# Designing a nanobody against a YCII-related protein

A glutamate on one of the target's helices sits against the nanobody's CDR2 loop, within hydrogen-bonding reach of its backbone. The target is a YCII-related domain-containing protein from Candidatus Glassbacteria, possibly just one domain of it. All structures and binding effects here come from calculation, not experiment.

Target: MEKIEYAVILKPARENFIRTITTEESRAVEGHFEYFKMLFEKGALKYAGRCEDGYLGLAILECENEPEARALMAEDPAIASGVFEHTIKAWRTALVVERWS

Starting nanobody: EVQLVESGGGLVQPGGSLRLSCAASGFTFSKYLMSWVRQAPGKGLEWVSYIGGSGRFSNYADSVKGRFTISRDNSKNTLYLQMNSLRAEDTASYYCARTSDDSPDYDVWGQGTLVTVSS

Backbone model:
């Protein structure tokens, strides 16, 4: 079955999130990282990164269709708890390097 | 029973360095966002930095970015603040604080440790 790439744009759901984070929100962000790490190890997550100032995070998923991409993201603790908002779009990778240095 | 105890403050010349420690007890340290907050003589409280439970995520006030580094060692239940390139304006009592579960407020405070930066 051919796989499709999906871009996931992640943003904090509220203003001043970085400066005013609570312990509960911090735990959700920690769980989000562990979930992404698991997806990465299983090959479903191809890339994840974020702006240094926290403006947004970007992830690239590889899965069969958009409903599967949405189901994968629904299990993310930060998305499920409402700490992050997300947008999912079909993605076409044009250029990628193998690795820097 | 829940306690935070700071240490490592003292007198230092401008440009010098200090490392503050905060020993935590009575709670599961690794599950809490921890913060450093300071109070200059005659002034209000100023947030300095926080670090997430795993130590993976941290943030700093603009006034200390690039000079101060927050860290934690969960095996020792200890929070740290490495302060480099100290300035007279860094003179303050430095408090270790535990951030509440559901607000950015602090529900546990240490007694503070005094840092004096003077020539």
């Amino acid at each position: 079955m051919e796989k499709i790439e999906y871009a996931v744009i992640l943003k904090p759901a509220r203003e001043n999130f970085i400066r005013t984070i609570t312990t509960e929100e911090s735990r959700a962000v920690e769980g989000h990282f562990e979930y992404f790490k698991m997806l990465f190890e299983k090959g479903a997550l191809k890339y994840a990164g974020r702006c240094e100032d926290g403006y947004l995070g970007l992830a690239i998923l590889e899965c069969e269709n958009e409903p599967e991409a949405r189901a994968l993201m629904a299990e993310d603790p930060a998305i499920a708890s409402g700490v992050f908002e997300h947008t999912i779009k079909a993605w076409r990778t044009a250029l990628v390097v193998e690795r820097w240095s | 029973e829940v306690q935070l105890v700071e240490s490592g403050g003292g007198l230092v010349q401008p440009g010098g360095s200090l490392r503050l420690s905060c020993a935590a007890s009575g709670f599961t340290f690794s599950k809490y966002l921890m913060s450093w907050v300071r109070q200059a003589p005659g002034k209000g409280l100023e947030w300095v930095s926080y670090i997430g439970g795993s130590g993976r995520f941290s943030n700093y006030a603009d006034s200390v970015k690039g000079r101060f580094t927050i860290s934690r060692d969960n095996s020792k239940n200890t929070l740290y603040l490495q302060m480099n390139s100290l300035r007279a304006e860094d003179t303050a009592s430095y408090y270790c604080a535990r951030t509440s579960d559901d607000s950015p407020d602090y529900d546990v405070w240490g007694q503070g440790t005094l840092v004096t930066v003077s020539s």

Numbering runs sequentially along each chain rather than following an antibody scheme. That glutamate is the target's E30, flanked by V29, F33 and E34. The binder's CDR1 meets target T23, S26 and R27, while CDR3 follows the target from T20 to E24. Each round mutates the template, meaning the best design so far, and is judged against it.

1. What do N59Y in CDR2 and P104D in CDR3 do to the starting design? Predicted affinity increases, and the variant becomes the template. Tyrosine keeps the contact with target I18 and adds a hydrogen bond to target R50, while aspartate rests against target T20 as proline did. Binder S100 loses a hydrogen bond to target T23. The new bond may help, but neither mutation can be credited alone.

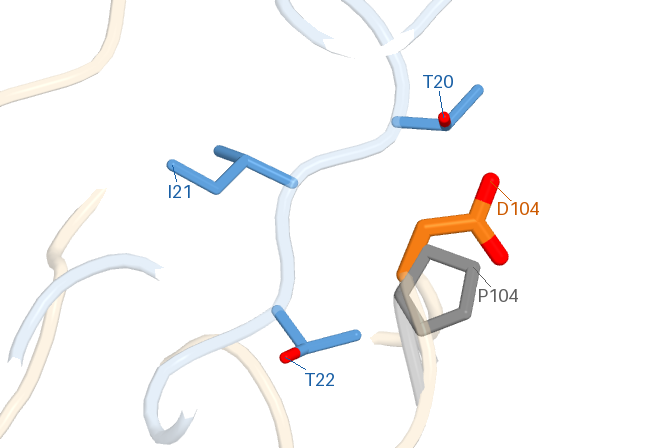
P104D beside target T20, I21 and T22, with the old side chain in gray, the new one in orange and target residues in blue. Here and below, any dashes link polar atoms that lie close in one sampled model; the text counts only contacts that most of the models share.

2. How do G55Q and Y59M, both in CDR2, fare? The pair is predicted to be harmful and is dropped. Methionine still touches target I18 but lacks tyrosine's hydrogen bond to target R50, and framework W47 loses touch with target R19. Position 55 has no lasting target contact before or after, though replacing glycine could restrict the loop's shape.

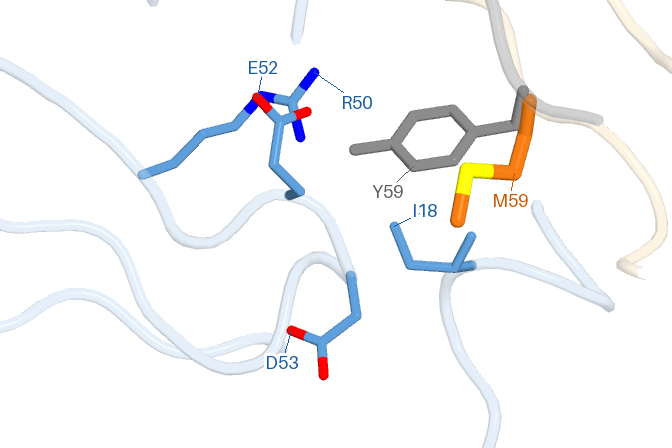
Y59M with target I18, R50, E52 and D53.

3. What follows from S54I in CDR2 and T99R in CDR3? The variant is predicted to bind more tightly and becomes the template. Isoleucine gives up serine's side-chain hydrogen bond to target E30, keeps the backbone one, and lies against target E30 and E34. The backbones of binder G55 and R56 now bond to that same E30. Arginine retains threonine's contacts and reaches the backbone of target R19 and I21, whose carbonyls suit a long hydrogen-bond donor. Either mutation could contribute.

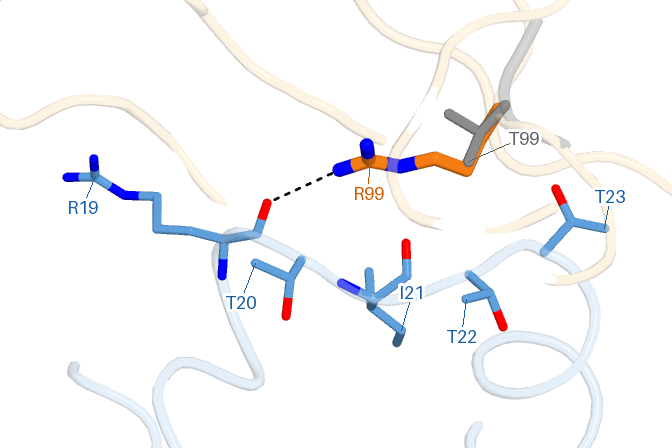
T99R with the target stretch from R19 to T23.

4. What about S58N in CDR2 with D102W in CDR3? Predicted affinity decreases sharply, so the template stays. Binder S58 has no persistent target contact, and D102 only grazes target T22 and E24. The variant cannot be placed reliably on the target. A bulky tryptophan might disturb CDR3, but there are no new contacts to confirm this.

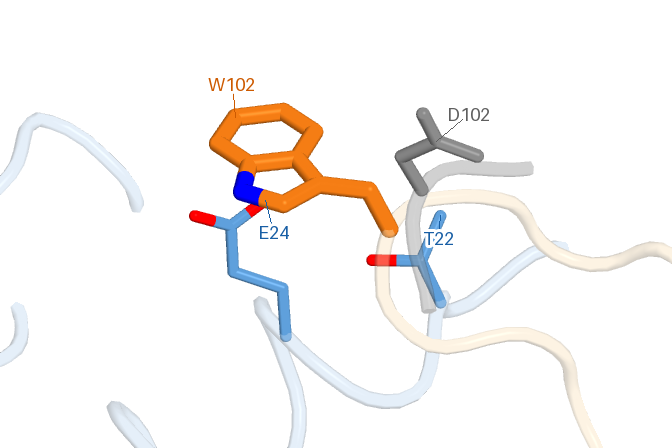
D102W near target T22 and E24, with the variant laid onto the earlier design's pose.

5. Do S103T and D104S in CDR3 make a difference? They are predicted to be harmless, with no gain to carry forward. Threonine brushes target T22 as serine did, and the new S104 keeps the contact with target T20. This edge of the interface apparently accepts small polar side chains without needing aspartate's charge.

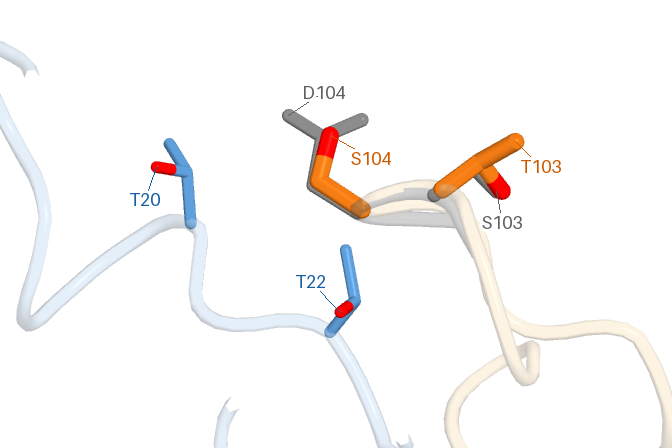
D104S and S103T beside target T20 and T22.

6. What happens with Y59I in CDR2 and S100F in CDR3? The variant is predicted to bind more weakly and is set aside. Isoleucine keeps target I18 but loses tyrosine's packing and hydrogen bond with target R50. F100 bonds to target T23 through backbone, and its ring finds nothing to rest on. Binder R99 also loses its bond to target R19, so the cost could arise in either loop.

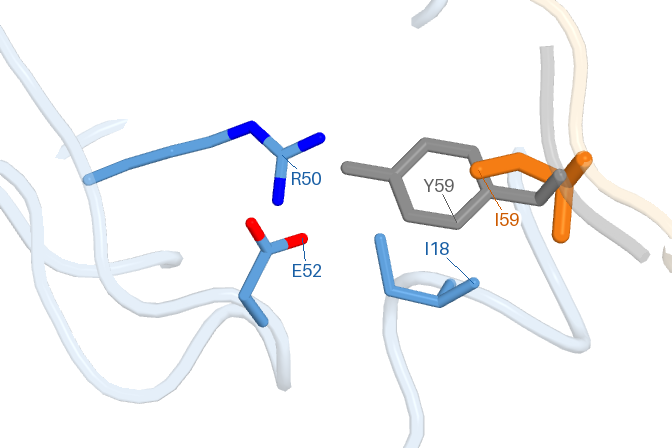
Y59I with target I18, R50 and E52.

7. How does the template respond to G55Y in CDR2 and S103Q in CDR3? The pair is predicted to be very harmful and is discarded. The nanobody adopts a different pose. Position 55 trades its backbone bond to target E30 for contacts with target M38, L39, K42 and L72, and position 103 moves from target T22 to A74. The original CDR2 turn may depend on glycine's flexibility.

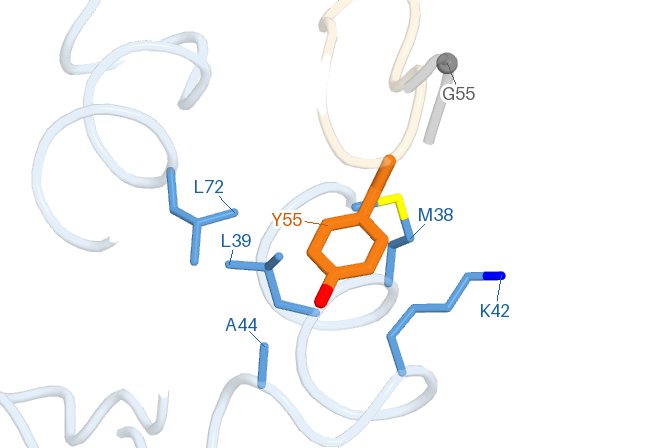
G55Y among target M38, L39, K42, A44 and L72, with the old binder laid onto the new pose.

8. What is the effect of L33F in CDR1 and G53T in CDR2? Predicted affinity decreases steeply, and neither is kept. In the template, L33 sits against target S26 and bonds through its backbone to target T23, while G53 bonds to target E30. No dependable pose emerges for the variant. Both replacements add bulk where the chains approach closely, so crowding is a plausible cause.

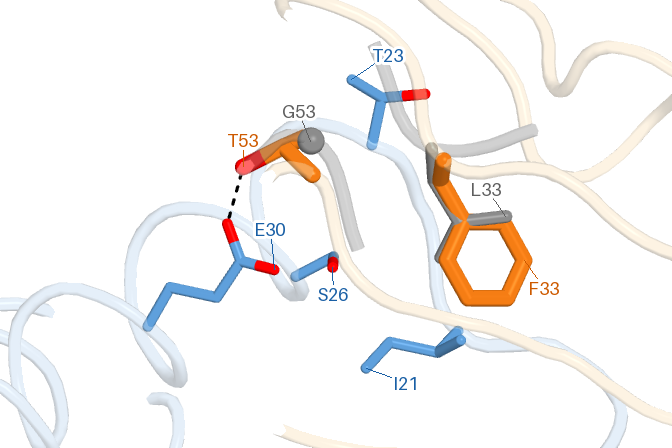
L33F and G53T with target I21, T23, S26 and E30.

9. Where do K31W in CDR1 and D104I in CDR3 lead? The variant is predicted to bind far more weakly, leaving the template in place. Binder K31 makes a backbone bond to target R27, and D104 touches target T20. With hydrophobic replacements at these polar sites, the pose becomes uncertain, and contacts cannot show which mutation is responsible.

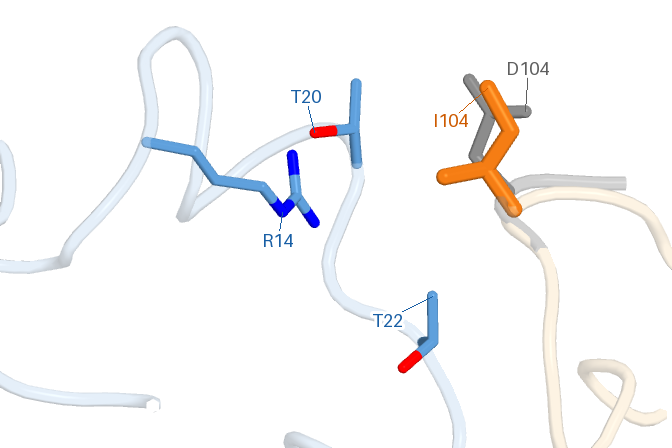
D104I near target R14, T20 and T22.

10. What comes of Y59A in CDR2 with S103R in CDR3? Predicted affinity is about the same, and the template stays. Alanine loses target R50 and scarcely reaches I18, although binder F57 now touches that isoleucine. R103 skims target T22 as serine did. The bond to target R50 therefore looks dispensable, which cautions against blaming its loss for rounds 2 and 6.

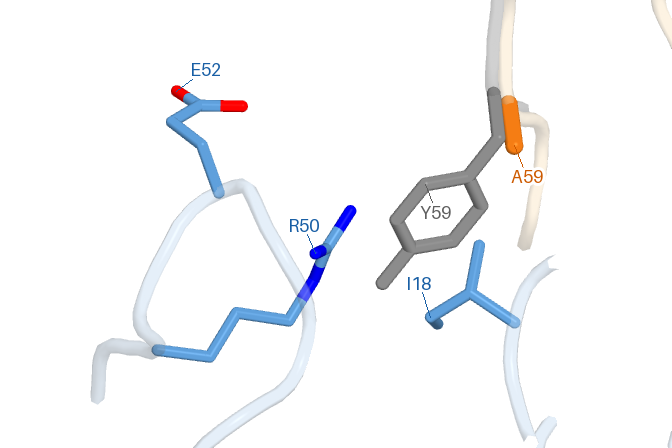
Y59A with target I18, R50 and E52.

11. Do Y32W in CDR1 and R56N in CDR2 shift the balance? Together they are predicted to be harmless, but are not adopted. Tryptophan lies against target T23 as tyrosine did. Asparagine keeps contact with target E30 and F33 and replaces arginine's salt bridge to target E34 with a hydrogen bond. A neutral polar partner seems sufficient for that glutamate.

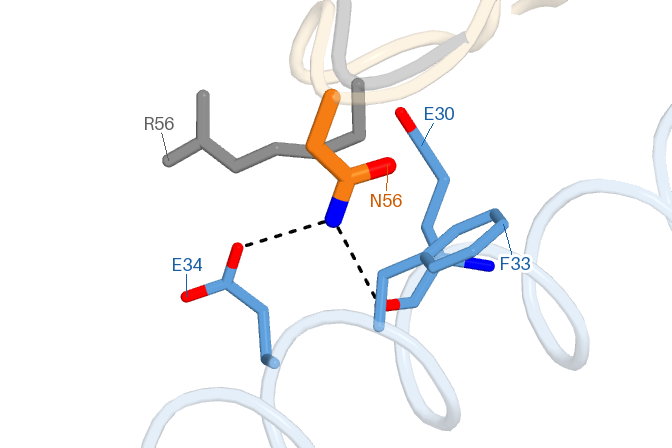
R56N with target E30, F33 and E34.

12. How do Y50F in CDR2 and D101T in CDR3 compare with the template? Predicted affinity hardly moves, so neither is retained. Phenylalanine loses the hydroxyl's bond to the target I18 backbone but still covers target I18 and I21. Threonine preserves the backbone bonds to target T22 and E24. It gives up the salt bridge to target R27 but also removes a negative charge near target E24, and these effects may cancel.

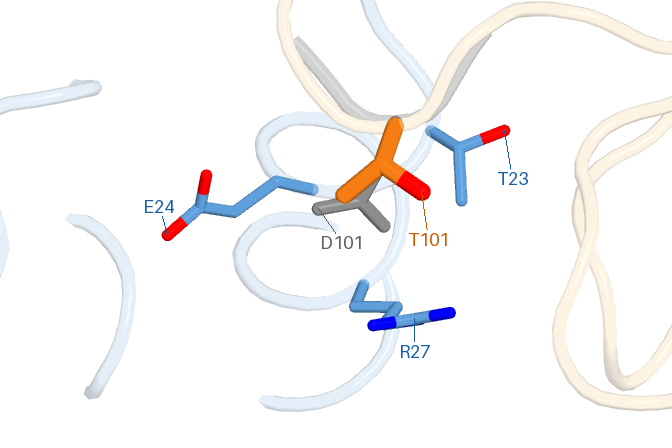
D101T with target T23, E24 and R27.

13. What do I54V in CDR2 and D104L in CDR3 bring? They are predicted to be strongly harmful and are dropped. The shorter valine no longer reaches target E34, and binder G55 and R56 lose their backbone bonds to target E30. Leucine touches target T20 as aspartate did. CDR2 may be less well seated, though a hydrophobic residue at 104 also features in round 9.

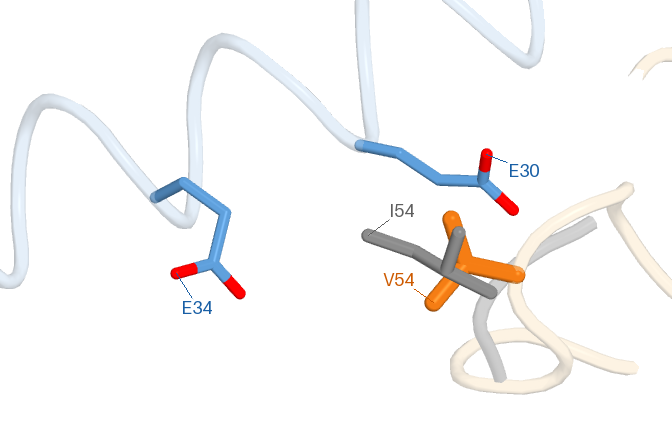
I54V beside target E30 and E34.

14. What results from F57L in CDR2 and D101E in CDR3? The pair is predicted to be helpful and forms the new template. Leucine keeps phenylalanine's contacts with target S26, V29 and E30, and adds target F33 and a backbone bond to E30. Glutamate makes the same contacts as aspartate, including the salt bridge to target R27. The smaller leucine may let CDR2 settle closer to the helix, though it is not tested alone.

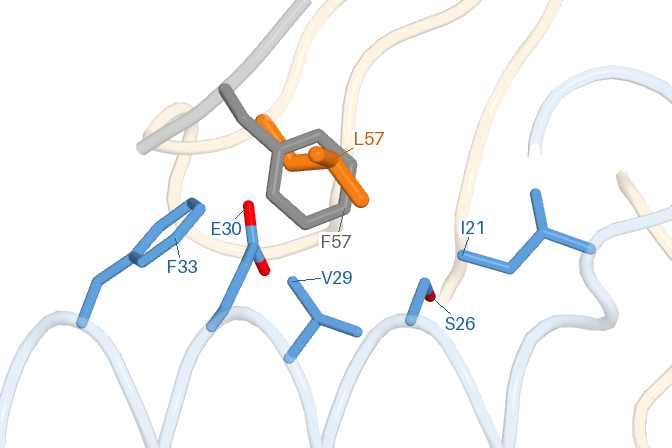
F57L with target I21, S26, V29, E30 and F33.

15. What happens when CDR3 takes R99L and E101D? Predicted affinity decreases, and the template holds. Leucine touches target I21 and T22, but its side chain cannot replace arginine's hydrogen bonds to the backbone of target R19 and I21. Aspartate keeps the salt bridge to target R27 while losing a backbone bond to target T22. The weakened hold on this stretch probably explains the result.

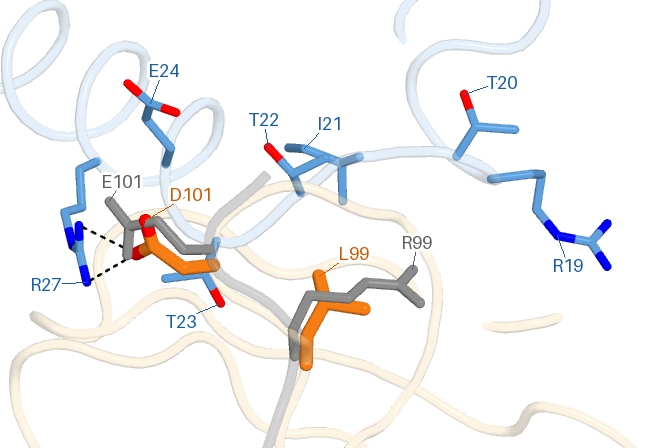
R99L and E101D with target R19 through E24, and R27.

16. How do Y32F in CDR1 and G52L in CDR2 turn out? They are predicted to be harmless, without displacing the template. Phenylalanine maintains the contact with target T23. Where glycine only grazes target E30, leucine meets target S26, V29 and E30. This packing may offset losses nearby, as binder I54 leaves target E34 and binder G55 and R56 lose their backbone bonds to target E30.

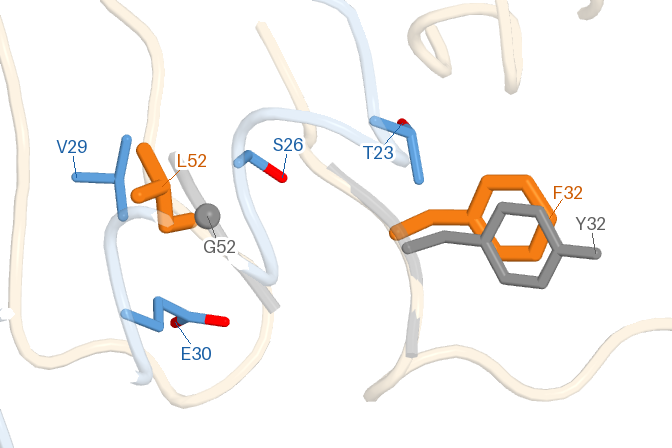
G52L and Y32F with target T23, S26, V29 and E30.

17. What about G52D in CDR2 with E101D in CDR3? The variant is predicted to bind much more weakly and is rejected. D52 presses a negative charge against target E30, and binder I54 and G55 lose their backbone bonds to that glutamate. D101 keeps the hydrogen bonds and salt bridge of E101. Since position 52 accepts leucine, charge repulsion is a likelier cause than size.

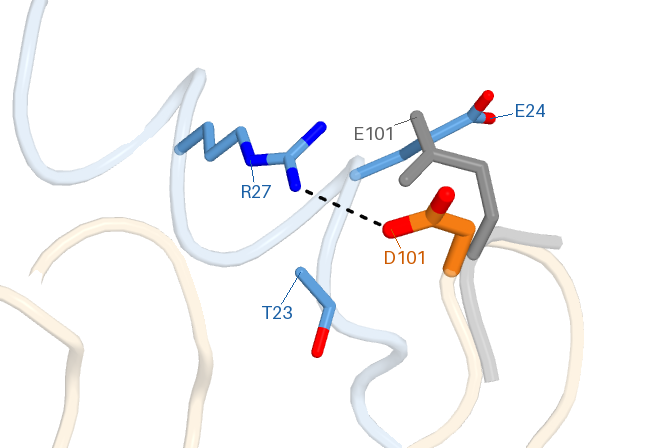
E101D with target T23, E24 and R27.

18. What do the adjacent CDR2 mutations G53M and I54R do? Predicted affinity decreases greatly, so both are discarded. Methionine contacts target S26 and R27, while arginine touches target E30 without forming a salt bridge and loses E34. Binder positions 53 through 56 all lose their backbone bonds to target E30, suggesting that the larger side chains push the loop out of place.

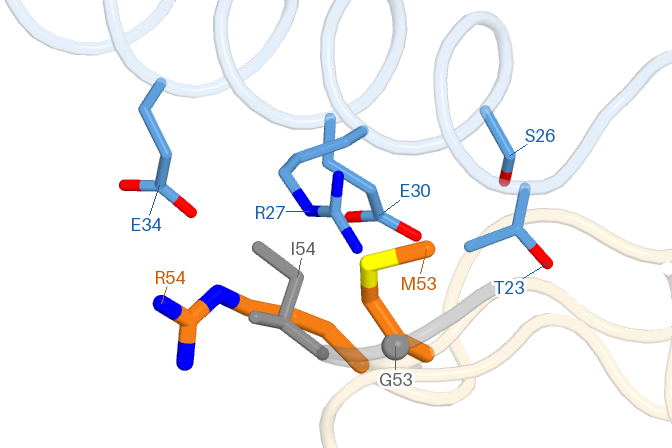
I54R and G53M with target T23, S26, R27, E30 and E34.

19. What is the effect of Y59N in CDR2 and E101D in CDR3, both returns to the starting residue? Predicted affinity is essentially unchanged, and the template stays. Asparagine touches target I18, tyrosine's only partner in this template, and aspartate keeps the backbone bonds and the salt bridge to target R27. Tolerance of E101D here points toward R99L and G52D as the costs in rounds 15 and 17, and toward F57L as the gain in round 14.

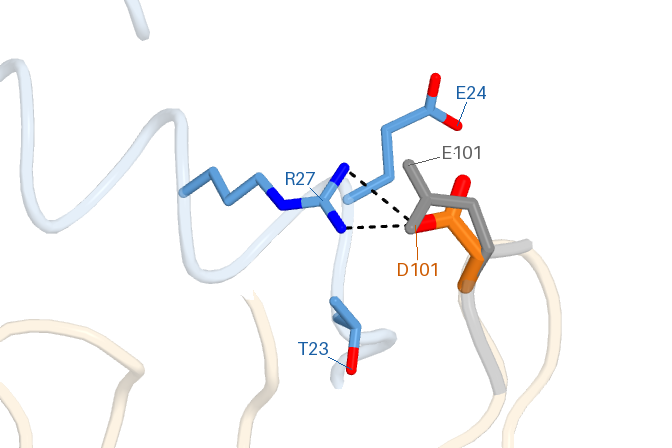
E101D beside target T23, E24 and R27.

The best design is the template from round 14, carrying S54I, F57L, Y59 in place of asparagine, T99R, D101E and P104D. It is predicted to bind far more tightly than the starting nanobody, with a confidently modelled interface.

Final nanobody: EVQLVESGGGLVQPGGSLRLSCAASGFTFSKYLMSWVRQAPGKGLEWVSYIGGIGRLSYYADSVKGRFTISRDNSKNTLYLQMNSLRAEDTASYYCARRSEDSDDYDVWGQGTLVTVSS

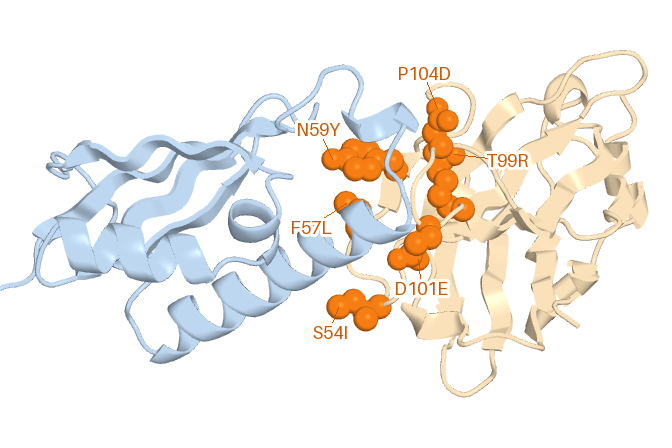
The final complex, with the target in pale blue, the binder in pale orange and side chains that differ from the start as orange spheres.

What does this target want from a binder? The predictions favor a CDR2 whose backbone, from position 53 through 57, cradles target E30. That suggests keeping glycine at binder 53 and 55, isoleucine at 54 to reach target E34, and leucine at 57 against target S26, V29 and F33. Binder 56 can offer target E34 either a charged or a neutral hydrogen-bond donor.

Along target I18 to E24, the predictions favor arginine at binder 99 to engage the target backbone, supported by backbone bonds from binder 33, 100 and 101. Aromatic rings suit binder 32, against target T23, and binder 50, over target I18 and I21. Either acidic residue at 101 pairs with target R27, though that bridge appears optional. Binder 59 and 103 accept several side chains.

The clearest thing to avoid is a negative charge at binder 52, beside target E30. Larger residues at 53 or 55, and isoleucine or leucine at 104, also consistently accompany weaker predicted binding, although each is seen only alongside another mutation.